# Nanobody substitutions against a rhodanese domain-containing protein

Target, a rhodanese domain-containing protein from Bacillota: MSNTTNRLNYLQAVIDSQLSPTDIMMAESQHPGKFFHVDVRIAPSKMKGQKVIGALEIPLNELPTRLDELPKDKTIIVSTWGATCSLAKSASIILIQAGFDVLELSGGVALWQEFEFPTEDSTYL

Starting nanobody, numbered sequentially along the chain: QVQLVESGGGLVQAGGSLRLSCAASGFTVRPSAIYWYRQAPGKEREWVAAIIGRKAFIEYADSVKGRFTISRDNAKNTVYLQMNSLKPEDTAVYYCYVMKRDGYWGQGTQVTVSA

The two are predicted to dock like this:
């Protein structure tokens, strides 16, 4: 296998693993009710502030013991702080290994808020 | 309680116009993602238009672009679908839909376009 082949596989996996805020909202229009948002940020609600509307807050460190709260028949959209935070990728590994369909919110909650797309207050204590 | 009530449907001849309304209660439309769908007899429900969030990001299905316009009146907490140049293939029950934790549908309003 060439280094070119490995780079193409990596790049394709990145493309396949993430959706932008606009892509998610348009995907919801095509498949209403098919997506379930999980916010994996590790912080008190005051520090998180806003979350994607309807997101279930499961901090990454709790995720392995709370998988039964997640629907197997929906695609899980995992959100974290922003583009440089790896928490959503770590969460995605756990979820994929547990048999879920998973995508990452590209740019995290920060980009979602920049687009001013629907949010609500974080309530996780 | 989240509720959506569609109105404004009816019978119209091809080439005519209708304005549909989606009156919302239990939530505010301005920050929300609101969609219009339609379902013709014997067919799957299909997406028609969307108006999303405070900046009003708007998109349309290809089959209605240039003919339909989605808008909202935040003071009345209502979303509209202005349908112009109607065709018989636009005949359907039209539904509005809001994405929250769960999705909520209105009851629908019938639009019938005669040749």
């Amino acid at each position: 296998m060439s280094n070119t082949t490995n780079r193409l596989n990596y790049l394709q996996a990145v493309i396949d693993s993430q959706l932008s805020p606009t892509d998610i909202m348009m995907a919801e229009s095509q498949h209403p009710g098919k997506f379930f948002h999980v916010d994996v940020r590790i912080a008190p609600s005051k520090m998180k502030g806003q979350k994607v509307i309807g997101a279930l807050e499961i901090p990454l460190n709790e995720l392995p013991t709370r998988l039964d709260e997640l629907p197997k028949d929906k695609t899980i959209i995992v959100s974290t702080w922003g583009a440089t935070c790896s928490l959503a990728k770590s969460a995605s590994i756990i979820l994929i290994q547990a048999g879920f369909d998973v995508l990452e919110l590209s740019g995290g909650v920060a980009l979602w808020q920049e687009f001013e797309f629907p949010t609500e207050d974080s309530t996780y204590l | 309680q989240v509720q959506l009530v569609e109105s404004g449907g009816g019978l119209v001849q091809a080439g005519g116009s209708l304005r549909l309304s989606c009156a919302a209660s239990g939530f505010t439309v301005r920050p929300s993602a609101i969609y219009w769908y339609r379902q013709a007899p014997g067919k799957e429900r299909e997406w028609v238009a969307a108006i999303i969030g405070r900046k009003a990001f708007i998109e349309y299905a290809d089959s209605v672009k240039g003919r339909f316009t989605i808008s909202r009146d935040n003071a009345k907490n209502t979303v509209y679908l202005q349908m112009n140049s109607l065709k018989p293939e636009d005949t359907a029950v039209y539904y509005c839909y809001v994405m929250k934790r769960d999705g909520y549908w209105g009851q629908g309003t019938q639009v019938t376009v005669s040749a």

All structures and binding effects described here were computed, not measured.

## Step 1: methionine 99 to phenylalanine

Versus the starting design, this variant was predicted to bind far more weakly. The binder's Met99, in CDR3, had packed against target Met25 and Glu28. With a rigid ring replacing that flexible chain, no reliable binding pose emerged, leaving the cause uncertain.

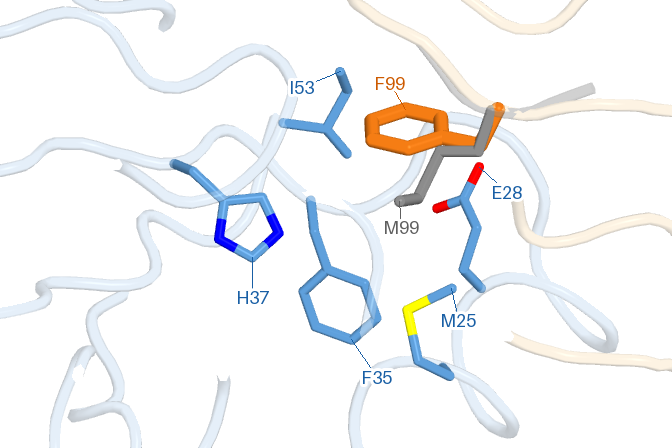
Methionine 99 (gray) to phenylalanine (orange), with target residues including Met25 and Glu28 in blue. Dashes in these pictures mark polar contacts in a single prediction; a bond that most other predictions lack is treated as absent in the text.

## Step 2: tyrosine 97 to isoleucine

Relative to the starting design, isoleucine seemed to strongly disfavor predicted complex formation. Tyr97, in CDR3, had hydrogen-bonded to target Glu28 and rested against Pro32. The variant could not be placed confidently, perhaps because isoleucine lacks both the hydroxyl and the ring.

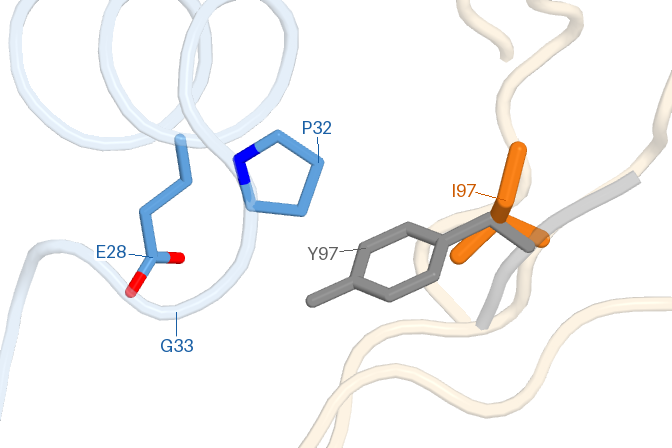
Tyrosine 97 to isoleucine, with target Glu28, Pro32 and Gly33.

## Step 3: alanine 33 to histidine and tyrosine 97 to phenylalanine

This pair was likely a large setback for predicted binding, and its pose was uncertain. Ala33, in CDR1, had grazed target Met25 and Pro118. Histidine added bulk there, while phenylalanine removed the hydroxyl that bonded to target Glu28. Either could have been responsible.

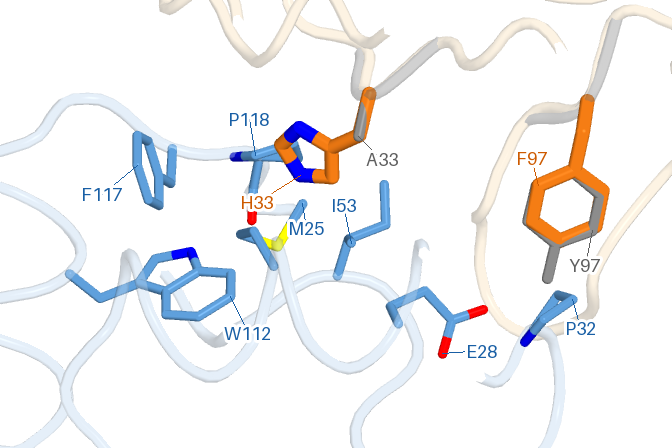
Alanine 33 to histidine and tyrosine 97 to phenylalanine, overlaid on the earlier pose, with target Met25, Glu28, Pro32 and Pro118.

## Step 4: methionine 99 to histidine

The histidine variant was flagged as probably far looser in modelled binding than the starting design. No dependable pose was found. A polar ring may have substituted poorly for methionine against target Met25 and Glu28.

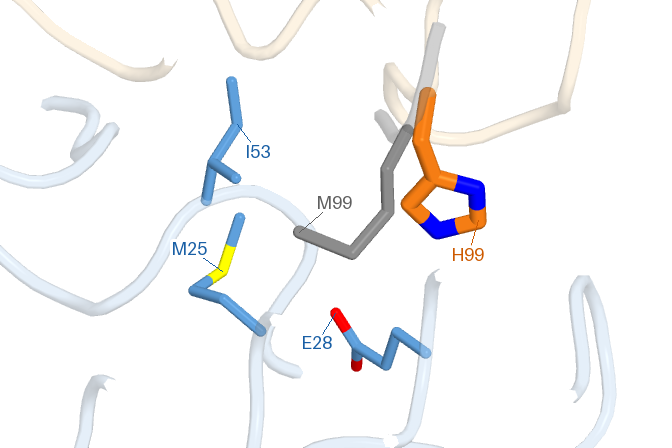
Methionine 99 to histidine, with target Met25, Glu28 and Ile53.

## Step 5: glycine 53 to serine

Serine was expected to lower affinity sharply. The binder's Gly53, in CDR2, had only brushed target Glu116, but its neighbor Arg54 formed a backbone-to-backbone hydrogen bond with that residue. The variant's pose was unresolved; the loop may have needed glycine's small size or conformational freedom.

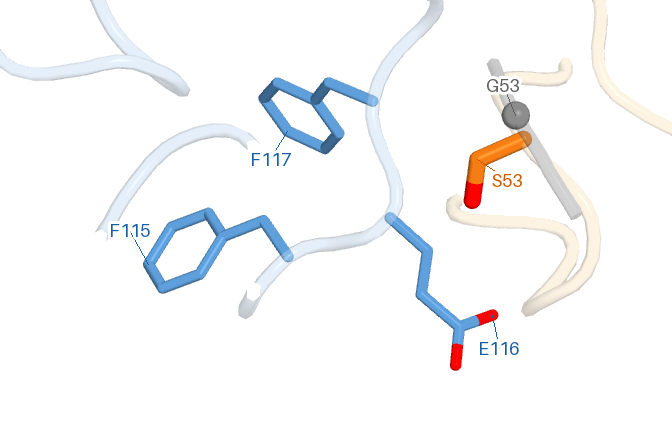
Glycine 53 to serine, with target Phe115, Glu116 and Phe117.

## Step 6: serine 32 to glycine and tyrosine 35 to isoleucine

Applied to the starting design, these CDR1 substitutions strongly disfavored predicted binding and gave no trustworthy pose. Ser32 had scarcely reached target Pro118, whereas Tyr35 had hydrogen-bonded to the backbone of target Met25 and packed on Ser29. Losing tyrosine was the more obvious suspect, but it was not tested alone.

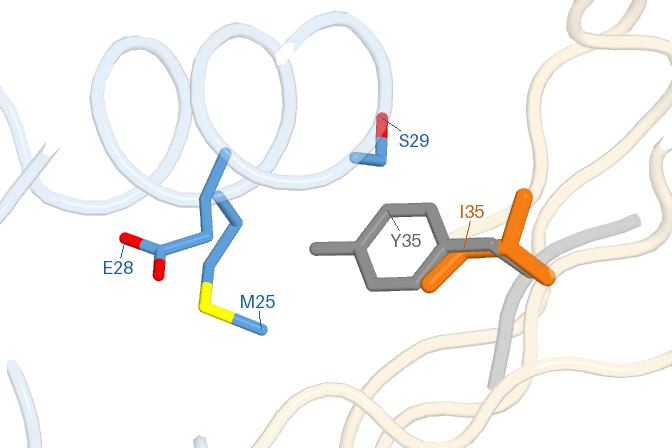
Tyrosine 35 to isoleucine, with target Met25, Glu28 and Ser29.

## Step 7: serine 32 to leucine

Versus the starting design, this variant was predicted to bind about equally well. Leu32 grazed target Ile53 as well as Pro118, while the binder's Lys100 lost its packing on Ile53. The added hydrophobic surface apparently brought no net gain, and leucine was not retained.

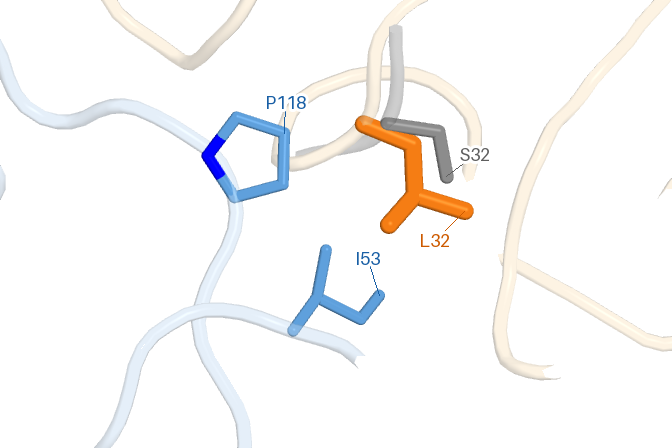
Serine 32 to leucine, with target Ile53 and Pro118.

## Step 8: serine 32 to arginine

Relative to the starting design, arginine seemed to disfavor predicted complex formation. Serine's faint contact with target Pro118 gave way to an uncertain pose. A long, charged side chain may have been ill-suited to the nonpolar surroundings of target Ile53 and Pro118.

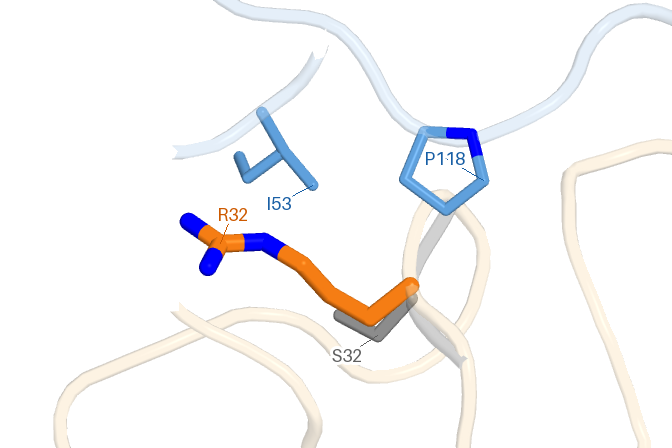
Serine 32 to arginine, with target Ile53 and Pro118.

## Step 9: methionine 99 to tryptophan and lysine 100 to histidine

This pair was likely a wash for predicted binding. Trp99 kept methionine's contacts with target Met25 and Glu28 and added His37, Ile53 and Trp112. His100 packed on target Ile53 as lysine had, and the binder's Arg101 gained contact with Ile53 while leaving the like-charged target Lys51.

A large ring could therefore fit at position 99, although the contacts did not explain the absence of a gain. The starting design remained the best design so far.

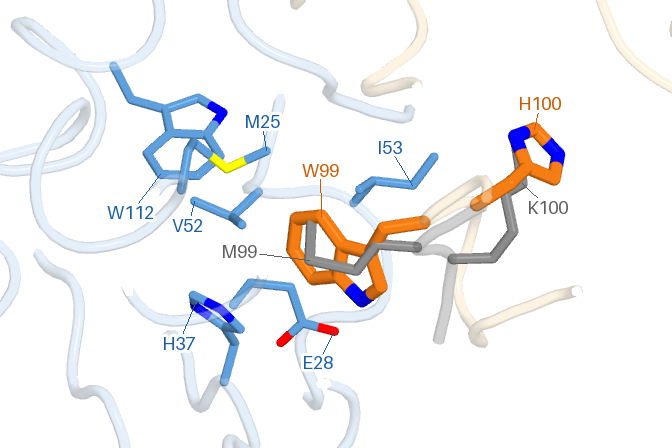
Methionine 99 to tryptophan and lysine 100 to histidine, with target Met25, Glu28, His37, Ile53 and Trp112.

## Step 10: proline 31 to threonine

The threonine variant was flagged as probably tighter in modelled binding and was carried forward. Both side chains at this CDR1 position only skimmed target Pro118. Elsewhere, Tyr35 gained packing on target Glu28, Phe57 reached target Met26, and Arg101 hydrogen-bonded to the backbone of target Gly54. Removing proline's backbone constraint may have let the binder settle more closely.

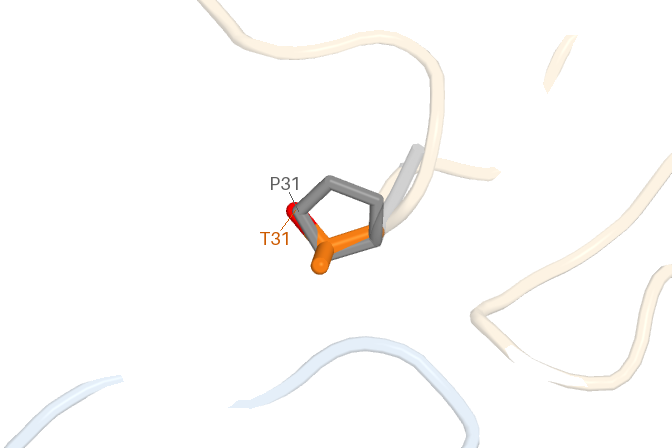
Proline 31 to threonine, with no target residue close enough to be drawn.

## Step 11: methionine 99 to phenylalanine and lysine 100 to glycine

Together, these substitutions were expected to raise affinity over the best design so far, and both were kept. Phe99 preserved the packing on target Met25 and Glu28 and extended it to Ile53. Lys100 had by then only brushed target Ile53, and glycine made no stable contact. Phe57 lost its contact with target Met26.

Phenylalanine had fared badly in step 1, so its effect appeared to depend on context. Gly100, the earlier Thr31, or both may have helped accommodate the ring.

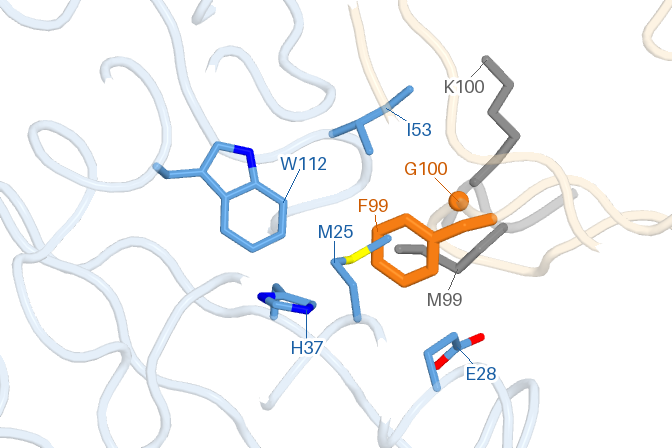
Methionine 99 to phenylalanine and lysine 100 to glycine, with target Met25, Glu28 and Ile53.

## Step 12: serine 32 to alanine

Applied to the best design so far, alanine favored predicted binding and was retained alongside Thr31, Phe99 and Gly100. Like serine, it lay just within reach of target Pro118, so the contacts did not explain the gain. Shedding a hydroxyl beside a nonpolar surface may have helped.

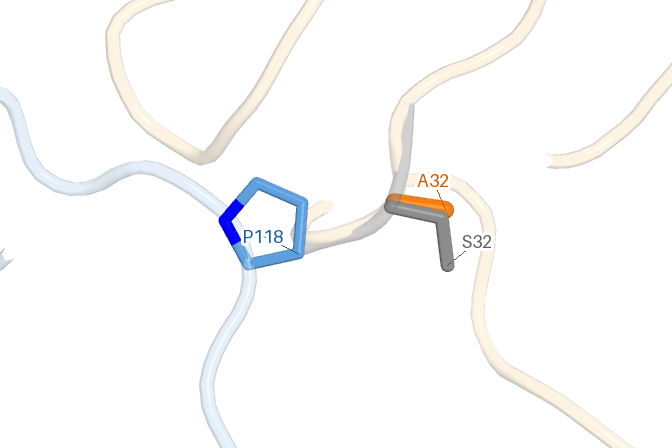
Serine 32 to alanine, with target Pro118.

## Step 13: phenylalanine 57 to valine

Versus the best design so far, the valine variant was predicted to be the weaker binder. In that design, Phe57 of CDR2 packed against target Thr22, Phe117 and, once again, Met26. Valine kept only a glancing contact with Phe117 and was probably too short to cover this largely hydrophobic patch.

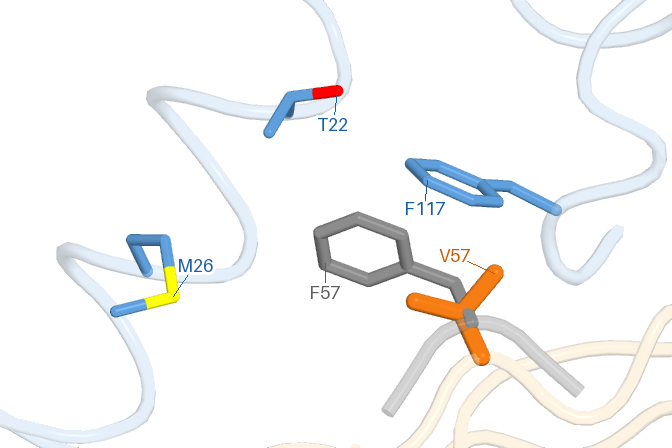
Phenylalanine 57 to valine, with target Thr22, Met26 and Phe117.

## Step 14: alanine 33 to leucine and phenylalanine 57 to tyrosine

Relative to the best design so far, this pair seemed to strongly disfavor predicted complex formation, and no convincing pose remained. Leucine may have crowded target Pro118, against which Ala33 now packed. Alternatively, tyrosine's hydroxyl may have suited the patch around target Met26 and Phe117 poorly.

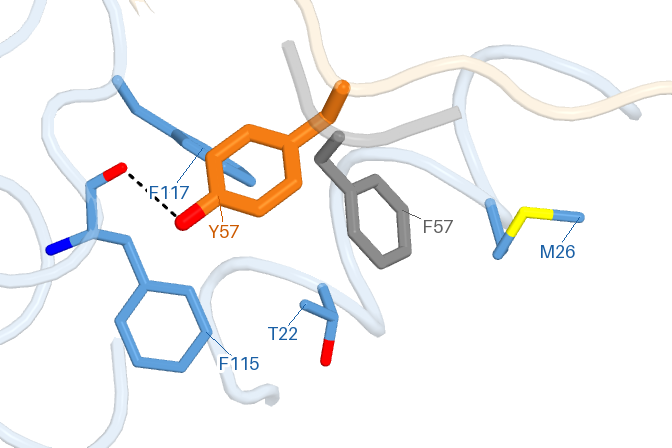
Phenylalanine 57 to tyrosine, with target Thr22, Met26, Phe115 and Phe117.

## Step 15: glutamate 59 to aspartate and tyrosine 97 to glutamine

These substitutions were likely a large setback for predicted binding. Asp59, in CDR2, still packed on target Met26, but Gln97 held neither of tyrosine's contacts with target Glu28 and Pro32. Phe57 also lost target Phe117, and Arg101 lost its hydrogen bond to target Gly54 while moving away from Lys51. The contacts pointed toward position 97, although the two substitutions were not separated.

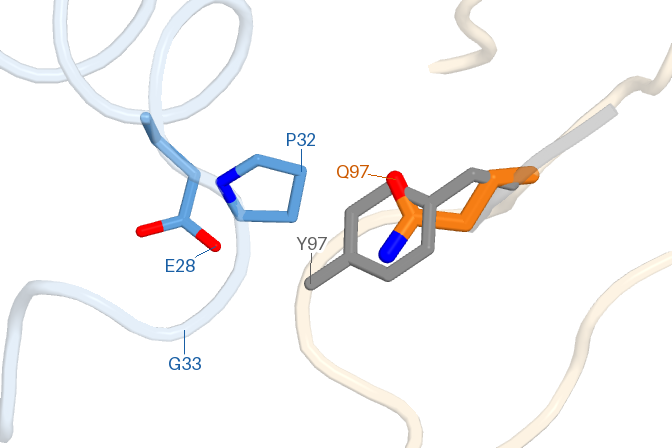
Tyrosine 97 to glutamine, with target Glu28, Pro32 and Gly33.

## Step 16: alanine 32 to phenylalanine

This variant was flagged as probably far looser in modelled binding than the best design so far. Phe32 traded alanine's light touch on target Pro118 for packing on Ile53. However, Ala33 lost its packing on Pro118, and Arg101 lost a hydrogen bond to the backbone of target Ala55. The rigid ring may have displaced both loops.

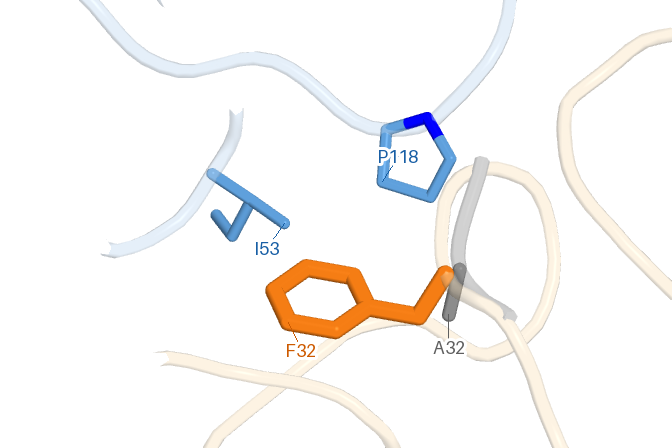
Alanine 32 to phenylalanine, with target Ile53 and Pro118.

## Final design

The best design overall came from step 12 and carried Thr31, Ala32, Phe99 and Gly100. It was predicted to bind far better than the starting nanobody, with a confidently modelled interface.

Final sequence: QVQLVESGGGLVQAGGSLRLSCAASGFTVRTAAIYWYRQAPGKEREWVAAIIGRKAFIEYADSVKGRFTISRDNAKNTVYLQMNSLKPEDTAVYYCYVFGRDGYWGQGTQVTVSA

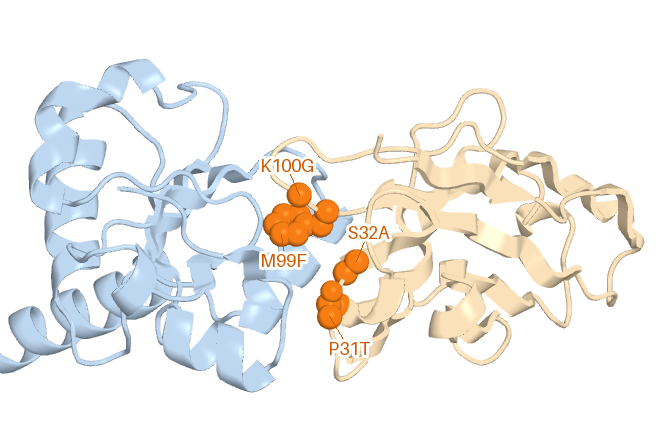
The final complex, with the target pale blue, the binder pale orange and the substituted side chains as orange spheres.

## What the predictions favored

The predictions favored aromatic side chains along the target's Thr22 to Pro32 stretch. Tyr97 bonded to target Glu28, and every variant replacing it fared far worse. Tyr35 and framework Tyr37 bonded to the backbones of target Met25 and Ser29, respectively, while Phe57 covered target Thr22, Met26 and Phe117. Phe99 was favored only in the company of Thr31 and Gly100.

Several untested binder positions completed the interface. Trp47 packed on target Met26 and Ser29, Trp105 on Pro32, and Ile52 on Met25 and Phe117. Arg54 formed a backbone hydrogen bond and a salt bridge with target Glu116, Lys55 bonded to the backbone of target Glu114, and Arg101 to those of target Gly54 and Ala55.

Near the target's Glu116 to Pro118 loop, the predictions favored threonine over proline at binder position 31, alanine at 32 and glycine at 53. They argued against arginine or phenylalanine at 32, against shrinking Phe57 and, more tentatively, against enlarging Ala33 or replacing Tyr35.